Engineer: The target is a carrier domain-containing protein from a Candidatus Rokubacteria bacterium, possibly just one domain of it.

Target sequence: MVPKPTEIGEALERFLRSAFSIREGDSGFDRDAQLYDSGFVDSAGVVELIDFLESTFDVGLQDDDVFSDEFTTINGISAIVHQRLATRVSPDEATGTDAARVAPPDR

Starting nanobody: EVQLVESGGGLVQPGGSLRLSCVGSGRIFGFNIMGWYRQAPGQEPEFLARILNDVLTSYADSVKGRFTISRDLAKSTVYLQMDYLKPEDTAVYYCNARTSSGKEEAWGQGTQVTVSS

This is the structural model for those sequences.
């Protein structure tokens, strides 16, 4: 069973609002809000969020998922979870964005 | 502006250990992801380790079990403990910091690590 990205996002939003006491109408919290940069999710909260996603959707998140730029908003996380459930993953595609990061400054 | 300064490099014998430090200064808050890379002469840069805040870590296969990244958020410092060093670990080691969104990123100047008899 593969839930739609919007269904994943709905469950994730409910979890975040409950776990971090985010009320309706709180300024700046929506499905595109930057969860870490804005302070909605702290260090301990990141672990709880990953545990929630993996247990709720029976999905195994990889390092490239968790450290990606997309893993910073409800919408981005929902897309990642959906893609994992849709069996898009190939082991040969394990080179993430960090592996492709720019070379250190010229010396 | 964010500035990163690495330290702790040097000469060490095979099998030895070193601990690198990277101190951030300036506008460092919000840089939730820090990491370490290395580059040997004539080679492409190599990702080694990264840490989200001070809790979630990820390592390149080449260094798993030998290298440990950690971070002290209060000191704005990230560490790389390197154990069981080998000659192929010889390189310049660079610290990296970025915001989770990837919109801002900073690199240190590098510190030389040389593993030789």
């Amino acid at each position: 069973m593969v839930p739609k990205p919007t269904e994943i996002g709905e469950a994730l939003e409910r979890f975040l609002r409950s776990a971090f006491s985010i009320r309706e109408g709180d300024s700046g919290f929506d499905r595109d809000a930057q969860l870490y940069d804005s302070g909605f999710v702290d260090s301990a909260g990141v672990v709880e969020l990953i545990d929630f996603l993996e247990s709720t959707f029976d999905v195994g998140l990889q390092d490239d998922d968790v450290f990606s730029d997309e893993f910073t908003t409800i919408n981005g996380i929902s897309a990642i979870v959906h893609q994992r459930l849709a069996t898009r993953v190939s082991p040969d595609e394990a080179t993430g964005t960090d592996a492709a990061r720019v070379a250190p400054p010229d010396r | 502006e964010v500035q990163l300064v690495e330290s702790g490099g040097g000469l060490v014998q095979p099998g030895g250990s070193l601990r690198l430090s990277c101190v951030g200064s300036g506008r460092i808050f919000g840089f939730n992801i820090m990491g370490w890379y290395r580059q040997a002469p004539g080679q492409e840069p190599e990702f080694l380790a990264r840490i989200l805040n001070d809790v979630l870590t990820s390592y390149a296969d080449s260094v798993k079990g030998r290298f440990t990244i950690s971070r002290d958020l209060a000191k704005s410092t990230v560490y790389l403990q390197m154990d069981y060093l080998k000659p192929e670990d010889t390189a310049v080691y660079y610290c990296n910091a970025r915001t989770s969104s990837g919109k801002e990123e900073a690199w240190g100047q590098g510190t030389q690590v040389t593993v030789s008899s």

Where is the site?

Analyst: It spans the target's hydrophobic Tyr36, Val46 and Phe67, several aspartates and a proline-rich tail. Numbering is sequential along each chain, not by an antibody scheme. All structures and binding effects here are computed, and would need experiments to confirm.

Engineer: The first round is Ser100Ala in the binder's CDR3. The serine packs on target Tyr36, and its backbone hydrogen-bonds to target Asp37.

Analyst: It is a predicted gain and becomes the parent, the design later swaps build on. Alanine keeps the Tyr36 contact, though the backbone bond and binder Arg50's salt bridge to target Asp98 drop out. A plain methyl may suit the aromatic ring better than a hydroxyl.

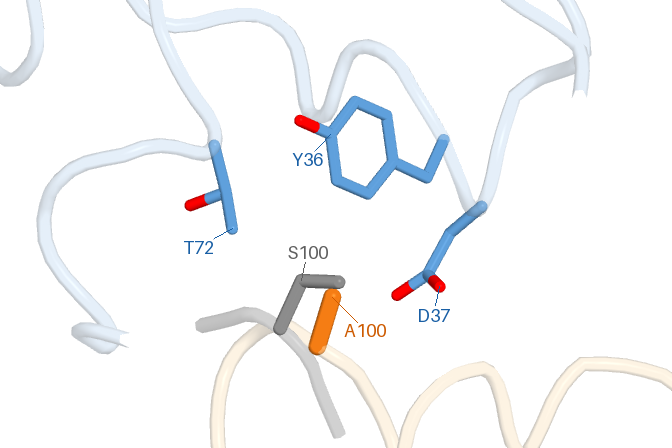
Ser100Ala near target Tyr36, Asp37 and Thr72, with the old side chain gray, the new orange and target residues blue. Dashes in these pictures mark polar contacts in a single prediction; the discussion ignores those that don't recur across predictions.

Engineer: What about Arg50Phe with Ser58Lys in CDR2? Both residues touch target Phe67; the arginine also pairs with target Asp64, and the serine hydrogen-bonds to target Asp63.

Analyst: A large predicted loss, with no reliable bound arrangement. Removing two polar anchors may be responsible, but the swaps cannot be judged separately.

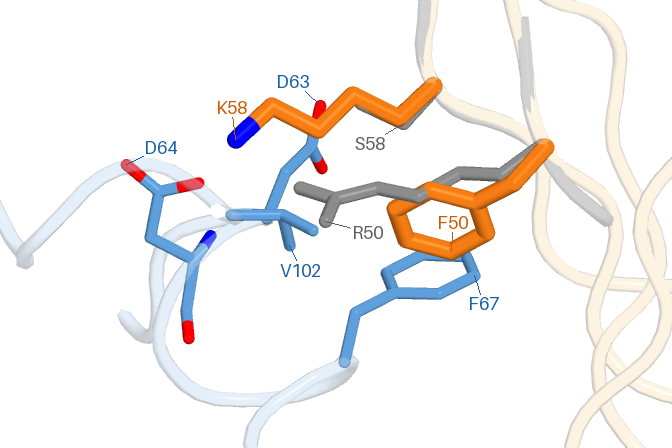
Arg50Phe and Ser58Lys overlaid on the earlier pose, near target Asp63, Asp64 and Phe67.

Engineer: And Phe29Asp with Asn53Leu? Binder Phe29, in CDR1, has no consistent contact, while Asn53 hydrogen-bonds to target Ser43.

Analyst: This is expected to be a stronger binder, so both carry forward. Asp29 makes no lasting contact, and Leu53 rests against target Asp42. Binder Asn32 gains a bond to target Tyr36's backbone, while binder Phe47 and Arg50 engage target Asp98. The interface may settle better, through either swap or both.

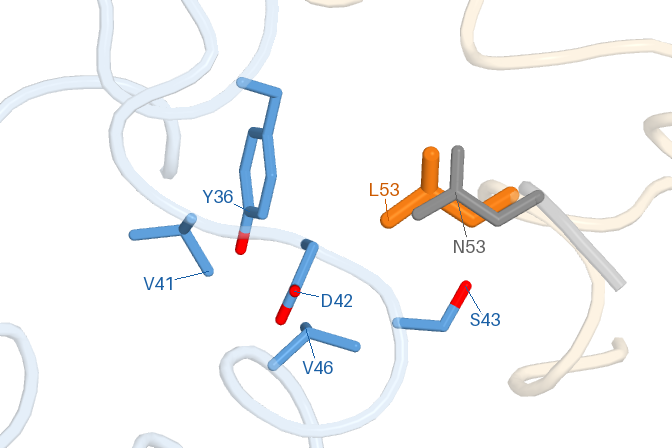
Asn53Leu beside target Val41, Asp42 and Ser43.

Engineer: Try Ala100Leu. In this parent, alanine touches target Tyr36 and has the backbone bond to Asp37.

Analyst: The predicted loss is large, and no dependable pose emerges. A branched side chain probably crowds this spot.

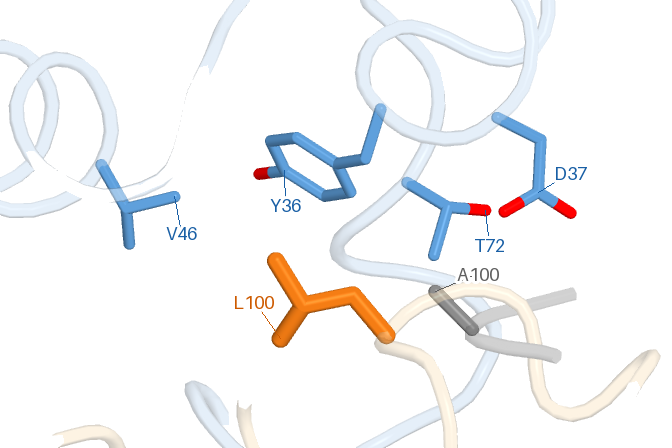
Ala100Leu near target Tyr36, Asp37 and Thr72.

Engineer: How does Asn96Arg fare? This CDR3 asparagine has no regular partner on the target.

Analyst: It brings a predicted gain and becomes the parent. Arginine forms a salt bridge with target Asp98, and binder Tyr37 bonds to that residue's backbone. The long, positive side chain likely helps secure the target's tail.

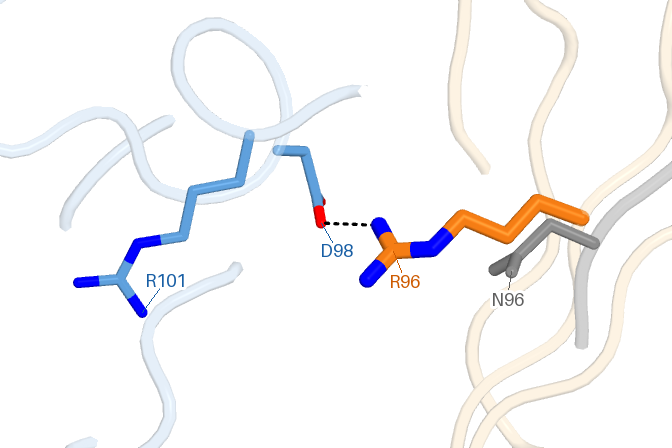
Asn96Arg with target Asp98 and Arg101.

Engineer: Consider Arg50Thr with Leu52Met. The arginine bridges target Asp64 and Asp98, the leucine touches target Tyr36, and both meet Phe67.

Analyst: Expect a weaker binder. Methionine adds target Val66, but threonine keeps only Phe67, and binder Arg96 also loses its salt bridge. Extra packing probably cannot replace those charge pairs, though neither swap is isolated.

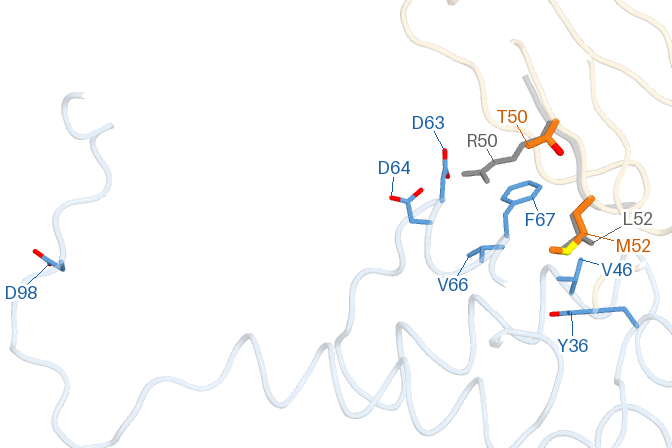
Arg50Thr and Leu52Met among target Asp64, Val66, Phe67 and Asp98.

Engineer: What of Ala100Ser with Ser101Arg? The alanine sits on target Tyr36, and both residues hydrogen-bond to target Asp37.

Analyst: Together they give a large predicted loss, without a trustworthy pose. Despite its complementary charge, arginine may be too long for this spot, although the other swap could contribute.

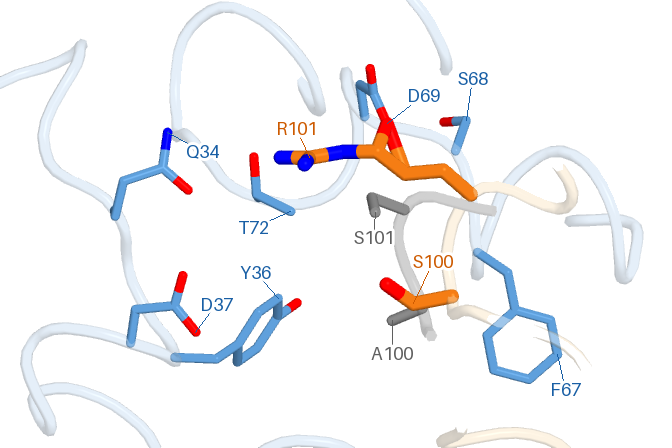
Ala100Ser and Ser101Arg near target Gln34, Tyr36 and Asp37.

Engineer: Suppose Arg96Thr, at the residue paired with target Asp98.

Analyst: That is a predicted loss. Threonine holds no contact, and binder Tyr37's bond to the Asp98 backbone disappears. Short and neutral, like the original asparagine, it suggests that reach and charge matter here.

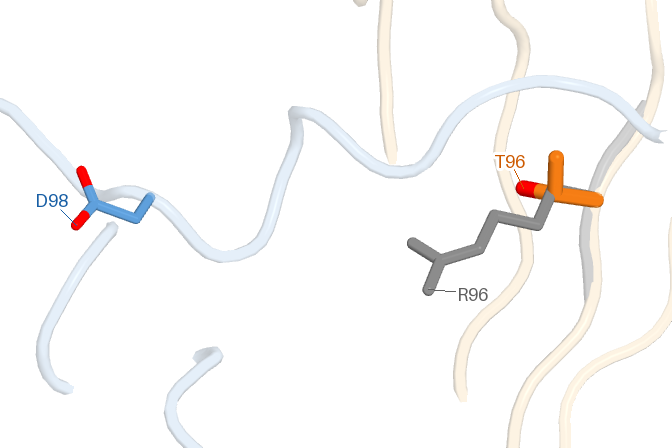
Arg96Thr beside target Asp98.

Engineer: What does Ala100Glu do to the alanine's site against target Tyr36 and Asp37?

Analyst: It is expected to be a much weaker binder. Glutamate reaches target Thr72 and the Asp37 backbone, but puts its negative charge near Asp37's. Binder Ser101 loses both bonds to that aspartate, plausibly through repulsion and crowding.

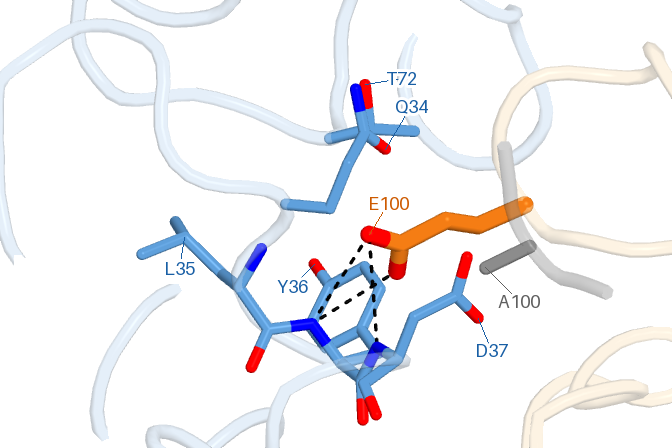
Ala100Glu among target Tyr36, Asp37 and Thr72.

Engineer: And Ala100Trp, from the same Tyr36 and Asp37 contacts?

Analyst: A large predicted loss. Tryptophan touches target Tyr36, Phe71 and Thr72 and bonds to the Val66 and Ser68 backbones. However, binder Asn32 loses its hydrogen bonds and Leu52 leaves Tyr36, so the bulky ring seems to displace useful contacts.

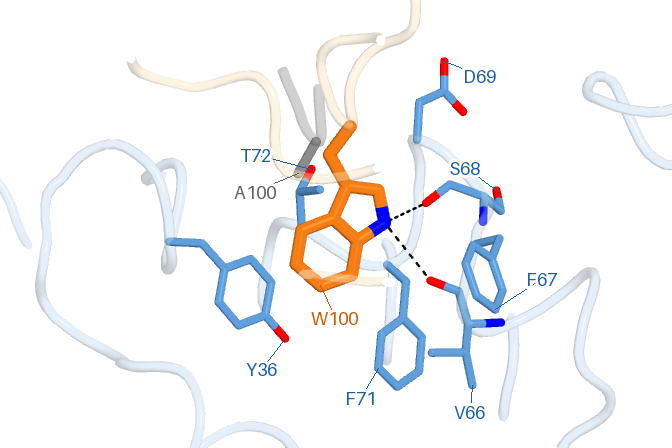
Ala100Trp with target Tyr36, Val66, Ser68, Phe71 and Thr72.

Engineer: In CDR2, Leu56His replaces a leucine lying against target Val46.

Analyst: Predicted binding is about unchanged, and the parent stays. Histidine meets target Ile50, Val66 and Phe67 and bonds to Asp63, while binder Leu52 and Val55 cover Val46. This looks like an even trade.

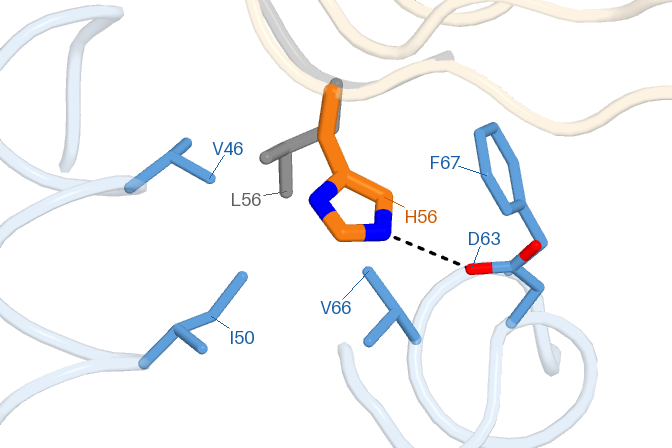
Leu56His near target Val46, Ile50, Asp63, Val66 and Phe67.

Engineer: Take Ser101Met. The serine bonds to target Asp37 through both backbone and side chain.

Analyst: The result is a large predicted loss. Methionine lies against target Gln34 instead, and binder Asn32's bond to the Tyr36 backbone goes too. A small hydroxyl apparently suits the aspartate far better than a long, oily chain.

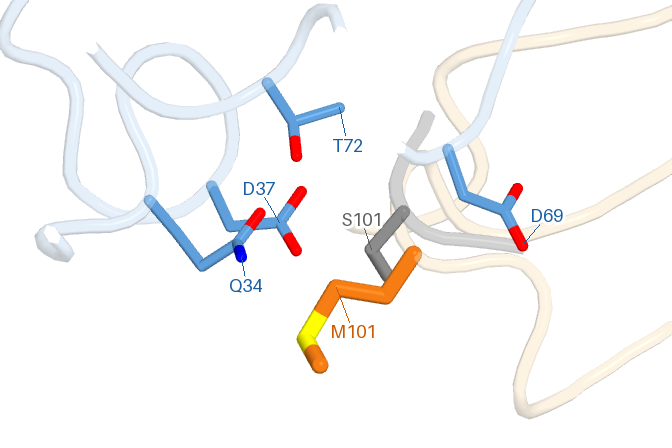
Ser101Met near target Gln34 and Asp37.

Engineer: What about Asn32Asp in CDR1? The asparagine touches target Tyr36 and bonds to its backbone and to Asp37.

Analyst: We would expect a much weaker binder. Those contacts vanish, and the new negative charge sits near target Asp37. The shape is similar, so repulsion and the loss of the amide's hydrogen-bond donor are the likely causes.

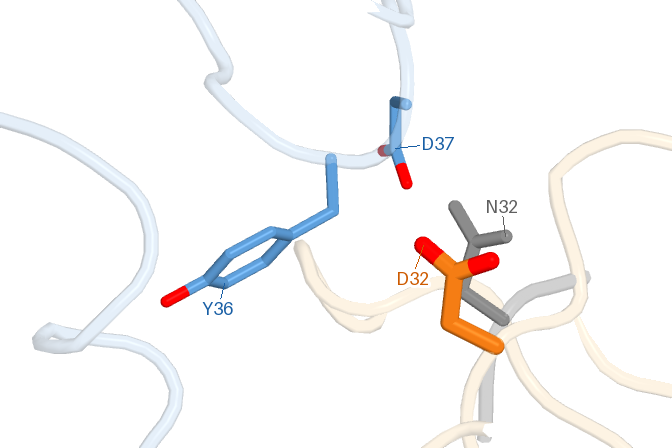
Asn32Asp beside target Tyr36 and Asp37.

Engineer: And Ala100Ser alone, where alanine meets target Tyr36 and Asp37?

Analyst: A predicted loss, consistent with the first round. Serine keeps both contacts and even adds a bond to Asp37, while binder Phe47 leaves target Ala99. The contacts explain little; burying a hydroxyl may cost more than its bond returns.

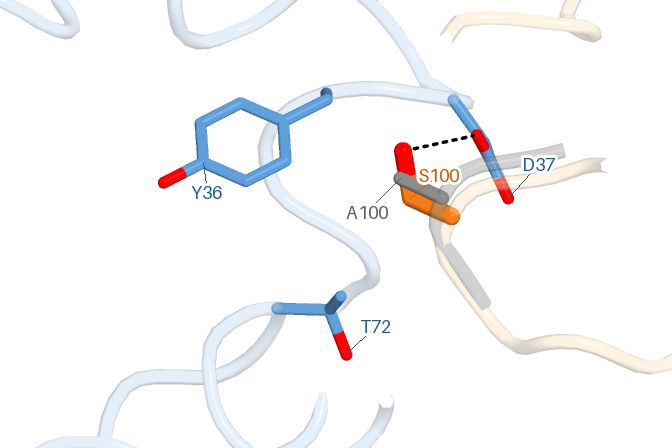
Ala100Ser near target Tyr36, Asp37 and Thr72.

Engineer: Ile51Phe changes a CDR2 residue that only grazes target Phe67. What happens?

Analyst: It is expected to be a weaker binder. Phenylalanine is just as peripheral. Binder Leu53 gains packing, but Asn32 and Tyr37 lose their hydrogen bonds to the target, so the ring may shift neighbouring loops.

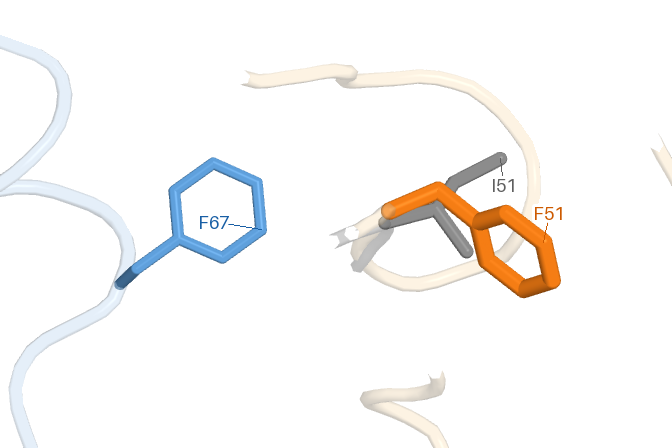
Ile51Phe with target Phe67.

Engineer: How about Gly30Glu with Ile33Phe in CDR1? The glycine brushes target Asp37, and the isoleucine rests on target Phe67.

Analyst: No clear change is predicted, so the parent stands. Glutamate stays marginal, and phenylalanine adds target Tyr36 and Thr72. Binder Tyr37, Phe47 and Arg50 each lose a contact with target Asp98, perhaps cancelling the benefit.

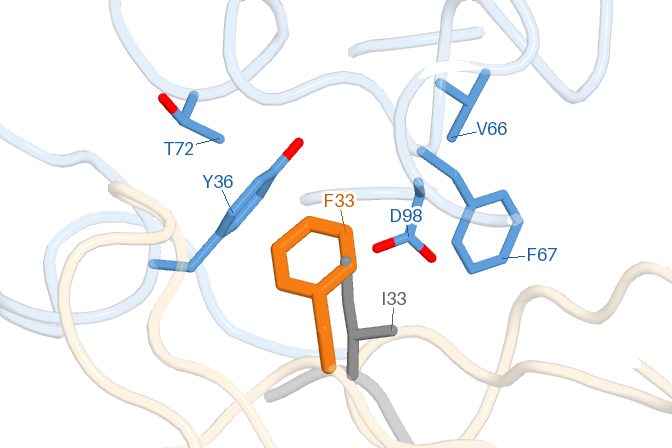
Ile33Phe near target Tyr36, Phe67, Thr72 and Asp98.

Engineer: And Thr99Gly with Ser101Ala in CDR3? The threonine skims target Asp37, which the serine bonds to twice.

Analyst: The pair is a predicted loss. Both leave Asp37, and binder Asn32 loses its bonds, although binder Gly102 gains one to target Asp69. The missing hydroxyl at 101, a floppier loop, or both could be responsible.

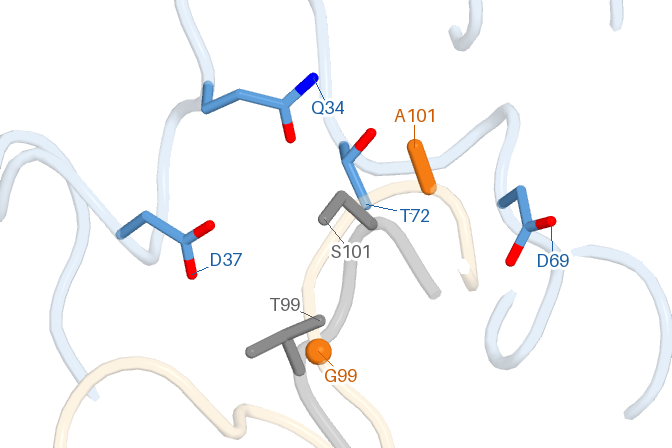
Thr99Gly and Ser101Ala near target Gln34, Asp37 and Asp69.

Engineer: What about Leu52Tyr, where leucine packs against target Tyr36 and Phe67?

Analyst: A much weaker binder is expected, with no convincing pose. A rigid, polar-tipped ring probably fits poorly against those two aromatics.

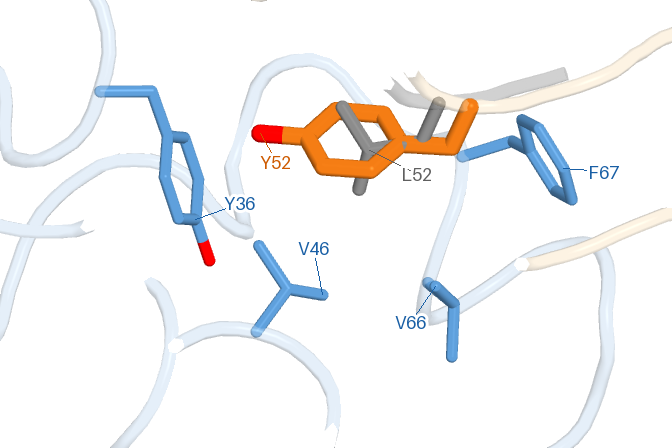
Leu52Tyr among target Tyr36, Val46, Val66 and Phe67.

Engineer: Which design comes out best overall?

Analyst: The one carrying Phe29Asp, Asn53Leu, Asn96Arg and Ser100Ala. It shows a large predicted gain over the start, with moderate confidence in its interface.

Its sequence: EVQLVESGGGLVQPGGSLRLSCVGSGRIDGFNIMGWYRQAPGQEPEFLARILLDVLTSYADSVKGRFTISRDLAKSTVYLQMDYLKPEDTAVYYCRARTASGKEEAWGQGTQVTVSS

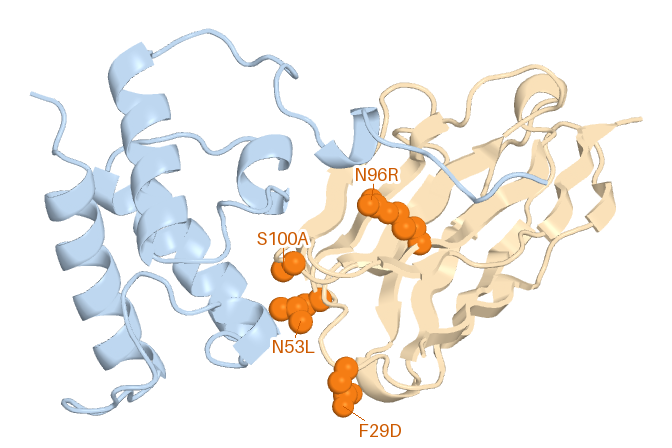
The final complex, with the target pale blue, the binder pale orange and changed side chains as orange spheres.

Engineer: So what does this target want from a binder?

Analyst: The predictions favor compact, neutral residues around target Tyr36 and Asp37: alanine at binder position 100, with hydrogen-bond donors Asn32 and Ser101. They favor arginines at 50 and 96 to pair with target Asp64 and Asp98, and modest hydrophobic side chains such as Leu52 against target Tyr36 and Phe67. Binder Ser58 and Arg98 hold target Asp63 and Asp69, while framework Pro45, Tyr94 and Trp107 cover the tail, though none is varied alone. Positions 56 and 33 appear more tolerant.

They disfavor bulk at 100 and 101, aromatic rings at 51 and 52, and negative charge at 32 or 100. Added contacts are not expected to help when they cost the existing hydrogen bonds and salt bridges.